Designing an antibody Fv against a Parvimonas DUF5301 protein

The target is a DUF5301 domain-containing protein from Parvimonas: MKNFKKYLVLLFCLTLLSACGRDKIVLPKPADLDYIKVVRVMNKIDEKEILKIENQEEIKNFVDEISGATKTKDESIQDEPVNVDMYFKVEFYHKVSKDNPSKLYIYKTKKYTEKEYIYFEQPYRGIFKKNLNDLKFIKGLQ

The starting Fv, numbered sequentially along each chain: VH: QVQLVQSGAEVKKPGSSVKVSCKASGYTKKFRSINWVRQAPGQGLEWMGEIFPHTDNKYYNEKFKAKATITADKSTSTAYMELSSLRSEDTAVYYCAREGFILMTRGFYWGQGTTVTVSS VL: DIQMTQSPSSLSASVGDRVTITCRASQDIRGTINWYQQKPGKAPKLLIYYTDYLQSGVPSRFSGSGSGTDFTFTISSLQPEDIATYFCQQDTKDTSTFGGGTKVEIK

Folding the sequences together gives this model.
Amino acid sequence: MKNFKKYLVLLFCLTLLSACGRDKIVLPKPADLDYIKVVRVMNKIDEKEILKIENQEEIKNFVDEISGATKTKDESIQDEPVNVDMYFKVEFYHKVSKDNPSKLYIYKTKKYTEKEYIYFEQPYRGIFKKNLNDLKFIKGLQ
Amino acid sequence: QVQLVQSGAEVKKPGSSVKVSCKASGYTKKFRSINWVRQAPGQGLEWMGEIFPHTDNKYYNEKFKAKATITADKSTSTAYMELSSLRSEDTAVYYCAREGFILMTRGFYWGQGTTVTVSS
Amino acid sequence: DIQMTQSPSSLSASVGDRVTITCRASQDIRGTINWYQQKPGKAPKLLIYYTDYLQSGVPSRFSGSGSGTDFTFTISSLQPEDIATYFCQQDTKDTSTFGGGTKVEIK
Repeated sequence: MKNFKKYLVLLFCLTLLSACGRDKIVLPKPADLDYIKVVRVMNKIDEKEILKIENQEEIKNFVDEISGATKTKDESIQDEPVNVDMYFKVEFYHKVSKDNPSKLYIYKTKKYTEKEYIYFEQPYRGIFKKNLNDLKFIKGLQ
Repeated sequence: QVQLVQSGAEVKKPGSSVKVSCKASGYTKKFRSINWVRQAPGQGLEWMGEIFPHTDNKYYNEKFKAKATITADKSTSTAYMELSSLRSEDTAVYYCAREGFILMTRGFYWGQGTTVTVSS
Repeated sequence: DIQMTQSPSSLSASVGDRVTITCRASQDIRGTINWYQQKPGKAPKLLIYYTDYLQSGVPSRFSGSGSGTDFTFTISSLQPEDIATYFCQQDTKDTSTFGGGTKVEIK
């Protein structure tokens, strides 16, 4: 029964990994970031850089504010949001390996009927949501 | 909460220039563009261009690219539009507008407008 | 540029009437259309964004619908304070464009 014990331990570890962090967005640590670039994308063809955040306190505030967004039932299965006409493409440029920024997409969509929520998509990781009223920095942009 | 307050009405002669200001009282947000829109008497609205003050990125309607120069001063939270070589056809109300928090599309929130009259 | 053809250019209706205004885009704008109310001597005010989303504080008698190239703005029961000119706006790429406007009057 050695193999049974081995598979039982492996299954237990997999369930622990599944429970750990599956409901919350995982973002880069602010201290690892050099800057954040925000690009407004309209109808996939109109891309305008609207913001470059280089100040470490502002980087921390931006990342911390999105932290705690909770996973929706939908999966992210493509490089960019589908059926969303306007979104912010957020590029996290790391102090190490600046050539390949990690990406986050921020949008609203009619697919979700919850009018108070903002959606955060990490390609191939998930679609997450947070109430606009809990987003001081992002709400303050209005 | 953020209000756009524009400079006062101007009466100008043909061939001269005018510089309209748009102050964002209360706060200048890094995400926001300042847009310029004109409305000639009895006519519709025409988008002229925008500036993102934080990046100083500017985008113009091609129709107005030779007529208008859009600038911003972050230290005073003020955007400017200068119109050159004024003609009588440039008589209009000029609005500045900010985009709201627009994750679906840009909705505009408008300043009070600046009337520019070009007459001999 | 995307042209927005708005109709009618003016209309006259009684209090309580249903008012319908249309905008047609020269190409597919999906749902990126906004509607504004402009009263004489005033700046435009946002009423409807992205086809049918009502701006905060705007009465529920205002609504929008449509997709692609054909869009409709409706006042379900016209009120005296609704006398204004209404504009559609598309904002789908580089140059934002507006419809020609519809002047709404009370009989």

All structures and binding outcomes here are computed rather than measured.

Trial 1. Heavy-chain Glu99 forms a salt bridge with target Arg40, heavy-chain Met104 rests against target Lys108, and light-chain Thr32 touches target Asp85. Would the Fv bind better or worse after heavy-chain E99R + M104N + light-chain T32N? Prediction: Far worse. No reliable bound structure emerges. Placing arginine opposite Arg40 plausibly turns attraction into repulsion, though the other mutations may contribute. The starting design remains the current lead.

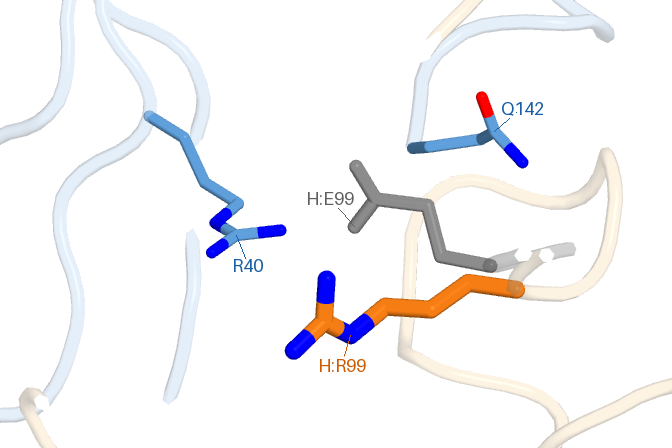
Heavy-chain E99R near target Arg40 and Gln142, with the old side chain gray, the new one orange and target residues blue. Here and below, any dashes link polar atoms that lie close in one sampled model; the text goes by what most predictions agree on, which may be fewer bonds.

Trial 2. Heavy-chain Asp56 has no consistent contact, heavy-chain Ile102 grazes target Met86 and Phe88, and light-chain Arg30 makes a salt bridge with target Asp85. Is heavy-chain D56G + I102R + light-chain R30Y going to bind worse? Prediction: Yes, much worse. The variant cannot be placed with confidence and is dropped. Tyrosine cannot keep the salt bridge, which is one possible cause.

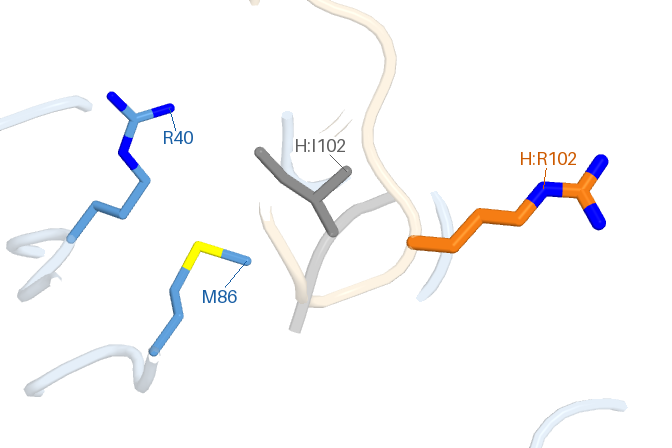
Heavy-chain I102R with target Arg40 and Met86.

Trial 3. Light-chain Arg30 and Thr32 both lie against target Asp85. Is light-chain R30Y + T32E likely to gain or lose affinity? Prediction: Likely to lose a great deal. Again there is no trustworthy pose, and the current lead stays. Removing a positive charge while adding a negative one may suit the area around Asp85 poorly.

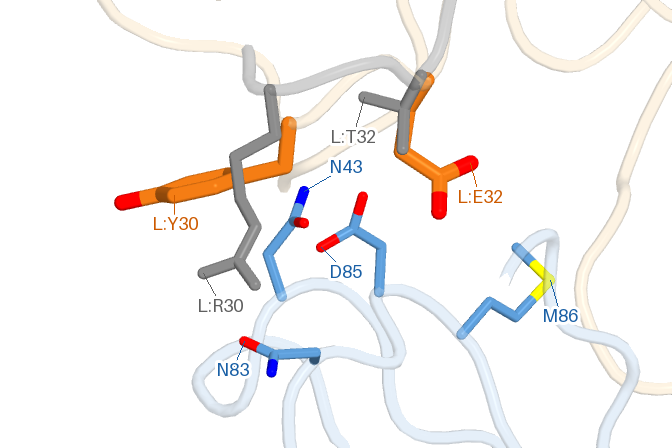
Light-chain R30Y + T32E, laid onto the earlier design's pose, with target Asn43, Asn83, Asp85 and Met86.

Trial 4. Heavy-chain His54 touches target Leu51, light-chain Gly31 brushes target Asp85, and light-chain Thr92 meets target Asn43 through packing and a backbone hydrogen bond. Does heavy-chain H54N + light-chain G31N + T92F make a better, worse or equivalent binder? Prediction: A better binder, which becomes the current lead. Those contacts survive, while Asn54 adds a hydrogen bond to the backbone of target Lys52 and Phe92 reaches target Ile45. Heavy-chain Thr55 also picks up target Ile50. The extra bond and hydrophobic packing may both help.

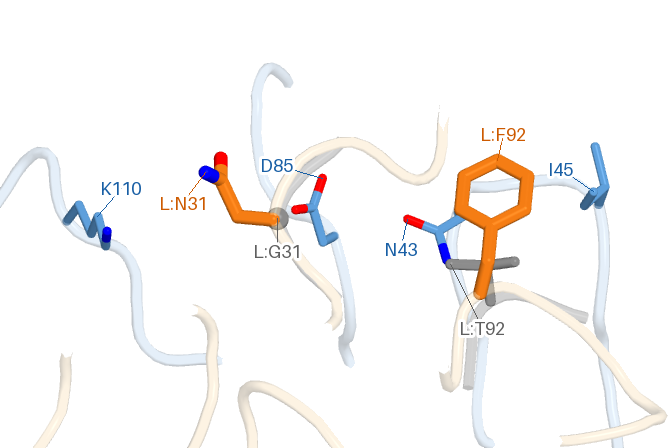
Light-chain T92F + G31N with target Asn43, Ile45, Asp85 and Lys110.

Trial 5. Heavy-chain Lys30 now only skims target Glu58, while heavy-chain Thr55 lies along target Glu49, Ile50 and Leu51 and hydrogen-bonds to the Glu49 backbone. Would binding be better or worse after heavy-chain K30L + T55A? Prediction: Better, and both mutations carry forward. Leu30 settles against target Leu51, Ile53 and Phe137. Ala55 loses the hydrogen bond but keeps the packing, and heavy-chain Asn54 now bonds to target Lys52 backbone to backbone. Trading a marginal charged contact for a hydrophobic patch is a likely source of the gain.

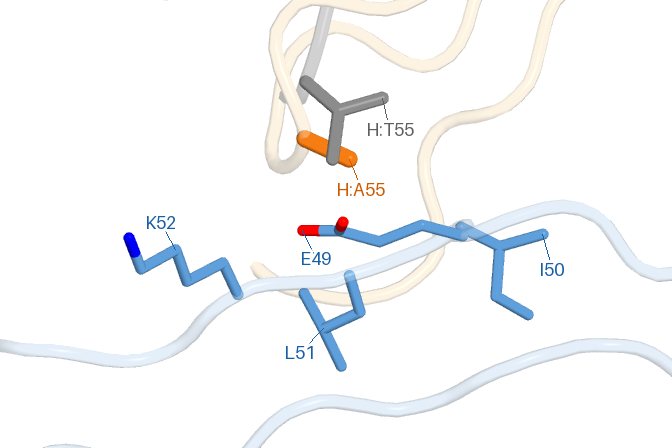
Heavy-chain T55A with target Glu49, Ile50, Leu51 and Lys52.

Trial 6. Heavy-chain Thr28 sits against target Gly140 and Gln142, and heavy-chain Asn57 hydrogen-bonds to the backbone of target Glu49. Is heavy-chain T28A + N57D going to bind worse? Prediction: Yes, far worse. No dependable complex is found, and neither mutation is kept. Aspartate lacks asparagine's side-chain hydrogen-bond donor and may repel Glu49, while alanine may give up useful packing.

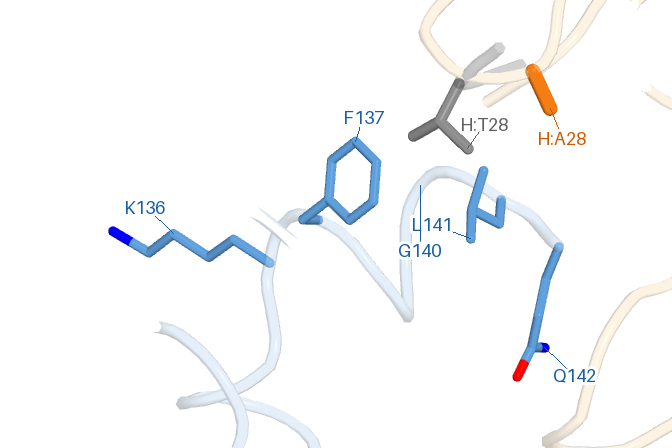
Heavy-chain T28A with target Lys136, Phe137, Gly140, Leu141 and Gln142.

Trial 7. Heavy-chain Phe31 has no lasting contact in the current lead, and heavy-chain Asn57 bonds to the target's Glu49 backbone. Light-chain Asp94 makes a salt bridge with target Lys48 and a backbone hydrogen bond to target Asp46. Is heavy-chain F31I + N57R + light-chain D94E likely to gain or lose affinity? Prediction: Likely to lose affinity, so the current lead stands. Ile31 stays unengaged, and Arg57 trades the backbone bond for a salt bridge with Glu49. Glu94 keeps its partners but brings its charge close to Asp46, and heavy-chain Phe101 leaves target Phe88. The new salt bridge apparently cannot offset these costs.

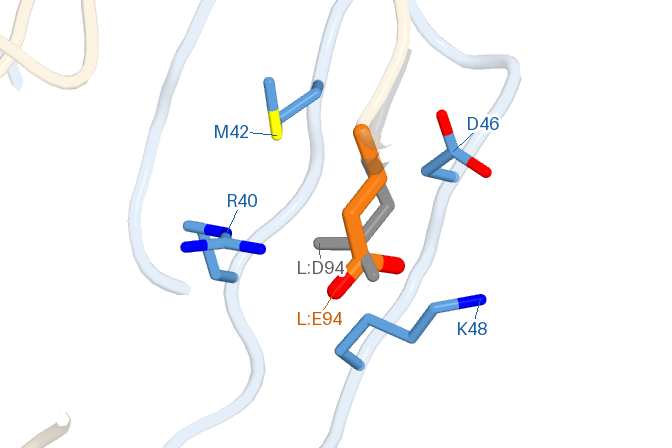
Light-chain D94E with target Arg40, Met42, Asp46 and Lys48.

Trial 8. Heavy-chain Met104 leans on target Lys108 and Thr109, while light-chain Asp94 holds target Asp46 and Lys48. Is heavy-chain M104N + light-chain D94N a better, worse or equivalent binder? Prediction: A much worse binder, which is set aside. Asn104 only grazes target Met86 and Lys108, Asn94 hardly reaches Asp46 and Lys48, and heavy-chain Phe101 loses target Leu132 and Lys139. Giving up a long nonpolar side chain and a salt bridge together probably loosens both chains' grip.

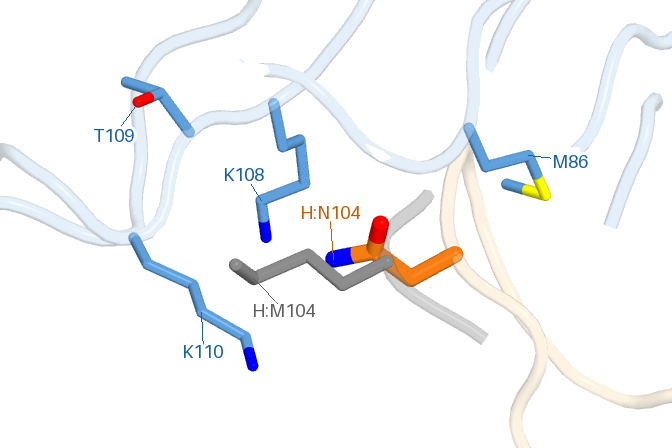
Heavy-chain M104N with target Met86, Lys108, Thr109 and Lys110.

Trial 9. Heavy-chain Phe31 lacks a regular partner, and heavy-chain Tyr59 rests on target Lys48. Would the Fv bind better or worse after heavy-chain F31L + Y59F? Prediction: Worse, and the current lead is unchanged. Leu31 finds no partner either, Phe59 still rests on Lys48, and other heavy-chain residues even gain packing against target Leu141 and Gln142. The contacts do not explain this loss.

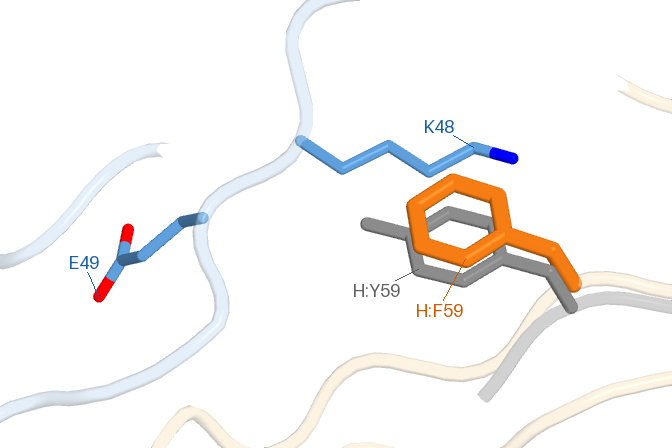
Heavy-chain Y59F with target Lys48 and Glu49.

Trial 10. Heavy-chain Ile102 now just brushes target Lys108, and light-chain Thr32 makes only glancing contact with target Asn43 and Asp85. Is heavy-chain I102R + light-chain T32E going to bind worse? Prediction: No, better, and it becomes the current lead. The pose shifts, with Arg102 lying against target Arg40, Met42, Met86 and Gln142 and hydrogen-bonding to the target backbone at Leu141 and Gln142. Heavy-chain Ser33 also bonds to Gln142. These gains seem to outweigh the like charges (Arg102 near Arg40, Glu32 near Asp85) and heavy-chain Glu50's lost salt bridge with Arg40. Both mutations fared badly earlier alongside light-chain R30Y, so context appears to matter.

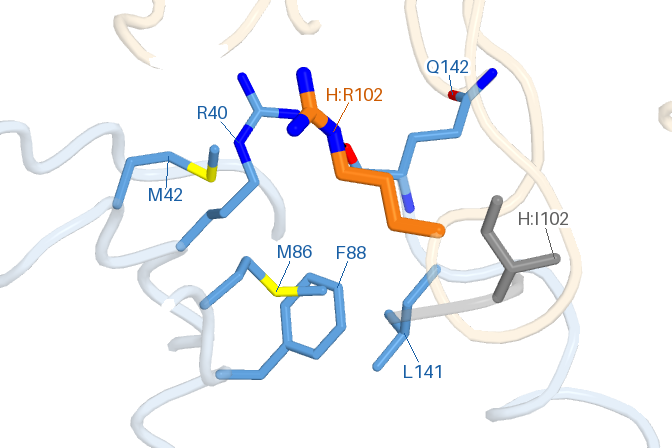
Heavy-chain I102R with target Arg40, Met42, Met86, Phe88, Leu141 and Gln142.

Trial 11. Heavy-chain Asn57 hydrogen-bonds to the backbone and side chain of target Glu49, while its neighbor Lys58 has no stable contact. Light-chain Arg30 bonds to target Asn43 and touches target Asp85. Is heavy-chain N57K + K58T + light-chain R30Y likely to gain or lose affinity? Prediction: Likely to lose heavily, so the current lead holds. In an altered pose, Lys57 scarcely meets Glu49, Thr58 remains unengaged, and Tyr30 lies against target Asn43 and Ile45. Heavy-chain Tyr59 also releases target Lys48 and Glu49. The lost hydrogen bonds are a plausible cause.

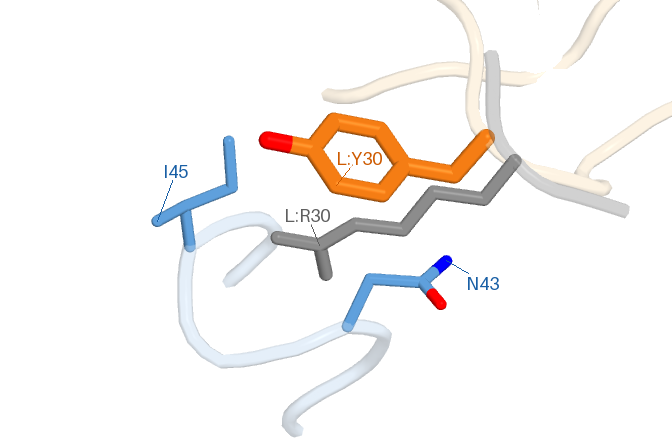
Light-chain R30Y with target Asn43 and Ile45, the old binder laid onto the new pose.

Trial 12. Heavy-chain Tyr59 rests on target Lys48 and bonds to the target's Glu49 backbone, while heavy-chain Leu103 nestles among target Phe88, Ile118 and Ile138. Does heavy-chain Y59H + L103T give a better, worse or equivalent binder? Prediction: A far worse binder, and it is discarded. The Fv repositions, leaving His59 without a consistent partner and Thr103 against target Met86. Heavy-chain Ser33 loses target Gln142 too. Threonine is probably too small and polar for the hydrophobic patch, and histidine may lack tyrosine's reach.

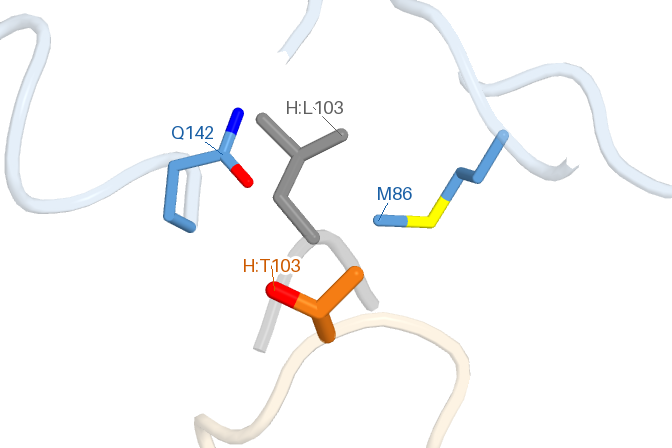
Heavy-chain L103T with target Met86 and Gln142, the old binder laid onto the new pose.

Trial 13. Heavy-chain Phe101 covers target Gly140 and Gln142, and light-chain Asp91 lightly touches target Met42. Would binding be better or worse after heavy-chain F101R + light-chain D91V? Prediction: Much worse, so neither is retained. Arg101 merely skims target Lys139 and Gln142, Val91 stays marginal at Met42, and heavy-chain Ser33 loses its bonds to Gln142. Lost aromatic packing could explain the drop, although removing Asp91's charge may also matter.

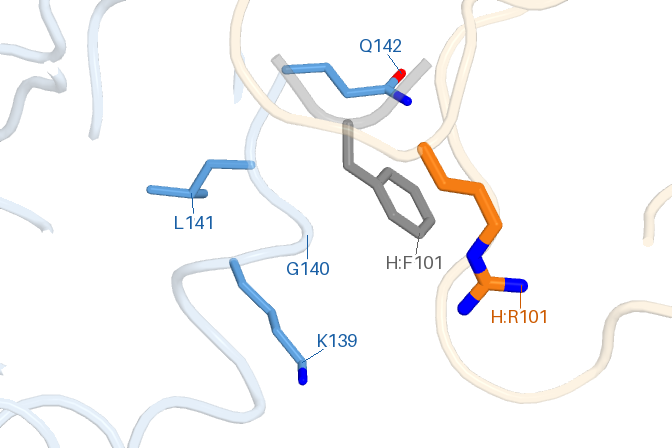
Heavy-chain F101R with target Lys139, Gly140, Leu141 and Gln142.

Trial 14. Heavy-chain Asp56 has no regular partner, and light-chain Arg30 contacts target Asn43 and Asp85. Light-chain Asp94 now forms a salt bridge with target Arg40 and lies against target Asp46 and Lys48. Is heavy-chain D56G + light-chain R30Y + D94N going to bind worse? Prediction: Yes, far worse, and the current lead stays. The pose moves: Gly56 remains unengaged, Tyr30 meets target Asn43 and Ile45, and Asn94 only brushes Lys48. Heavy-chain hydrogen bonds to target Glu49 and Lys52 also break, suggesting that losing the light chain's polar anchors may unsettle the wider interface.

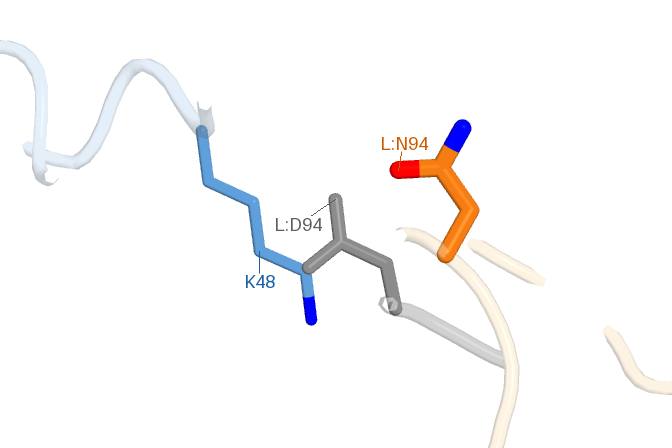
Light-chain D94N with target Lys48, the old binder laid onto the new pose.

The best design overall comes from trial 10 and carries heavy-chain K30L + H54N + T55A + I102R and light-chain G31N + T32E + T92F. It is predicted to bind far better than the start, with a confidently modelled interface.

Its sequence: VH: QVQLVQSGAEVKKPGSSVKVSCKASGYTKLFRSINWVRQAPGQGLEWMGEIFPNADNKYYNEKFKAKATITADKSTSTAYMELSSLRSEDTAVYYCAREGFRLMTRGFYWGQGTTVTVSS VL: DIQMTQSPSSLSASVGDRVTITCRASQDIRNEINWYQQKPGKAPKLLIYYTDYLQSGVPSRFSGSGSGTDFTFTISSLQPEDIATYFCQQDFKDTSTFGGGTKVEIK

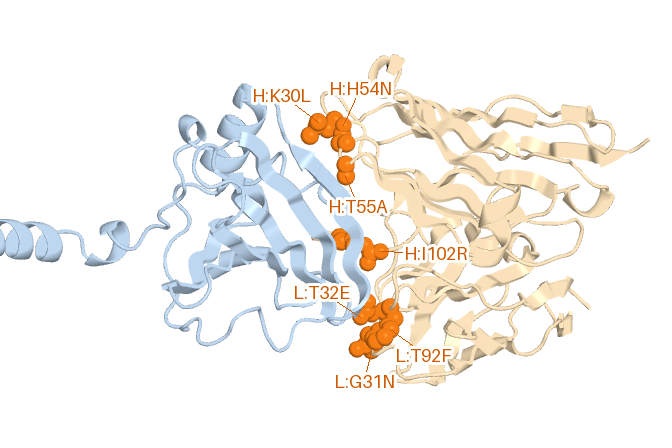
The whole final complex, with the target pale blue, the binder pale orange and side chains that differ from the start as orange spheres.

What does this target want? Every trial combines mutations, so preferences at single positions are inferences. In the heavy chain's third binding loop, the predictions favor aromatic Phe101 and long Arg102 against the target's C-terminal end, hydrophobic Leu103 on target Phe88, Ile118 and Ile138, and nonpolar Met104 beside it. Hydrophobic heavy-chain Leu30 suits target Phe137.

Along the target strand from Lys48 to Lys52, they favor heavy-chain Asn54, Asn57 and Tyr59 bonding to the backbone, with small Ala55 packed close. Acidic heavy-chain Glu50 and Glu99 and light-chain Asp94 complement target Arg40 and Lys48, while light-chain Arg30 and Phe92 engage target Asn43.

The predictions argue against reversing heavy-chain Glu99's charge, replacing heavy-chain Asn57 or light-chain Asp94, and making heavy-chain 101, 103 or 104 polar. Even conservative changes at heavy-chain Phe31 and Tyr59 fare poorly together, and every variant containing light-chain R30Y is predicted to bind far worse.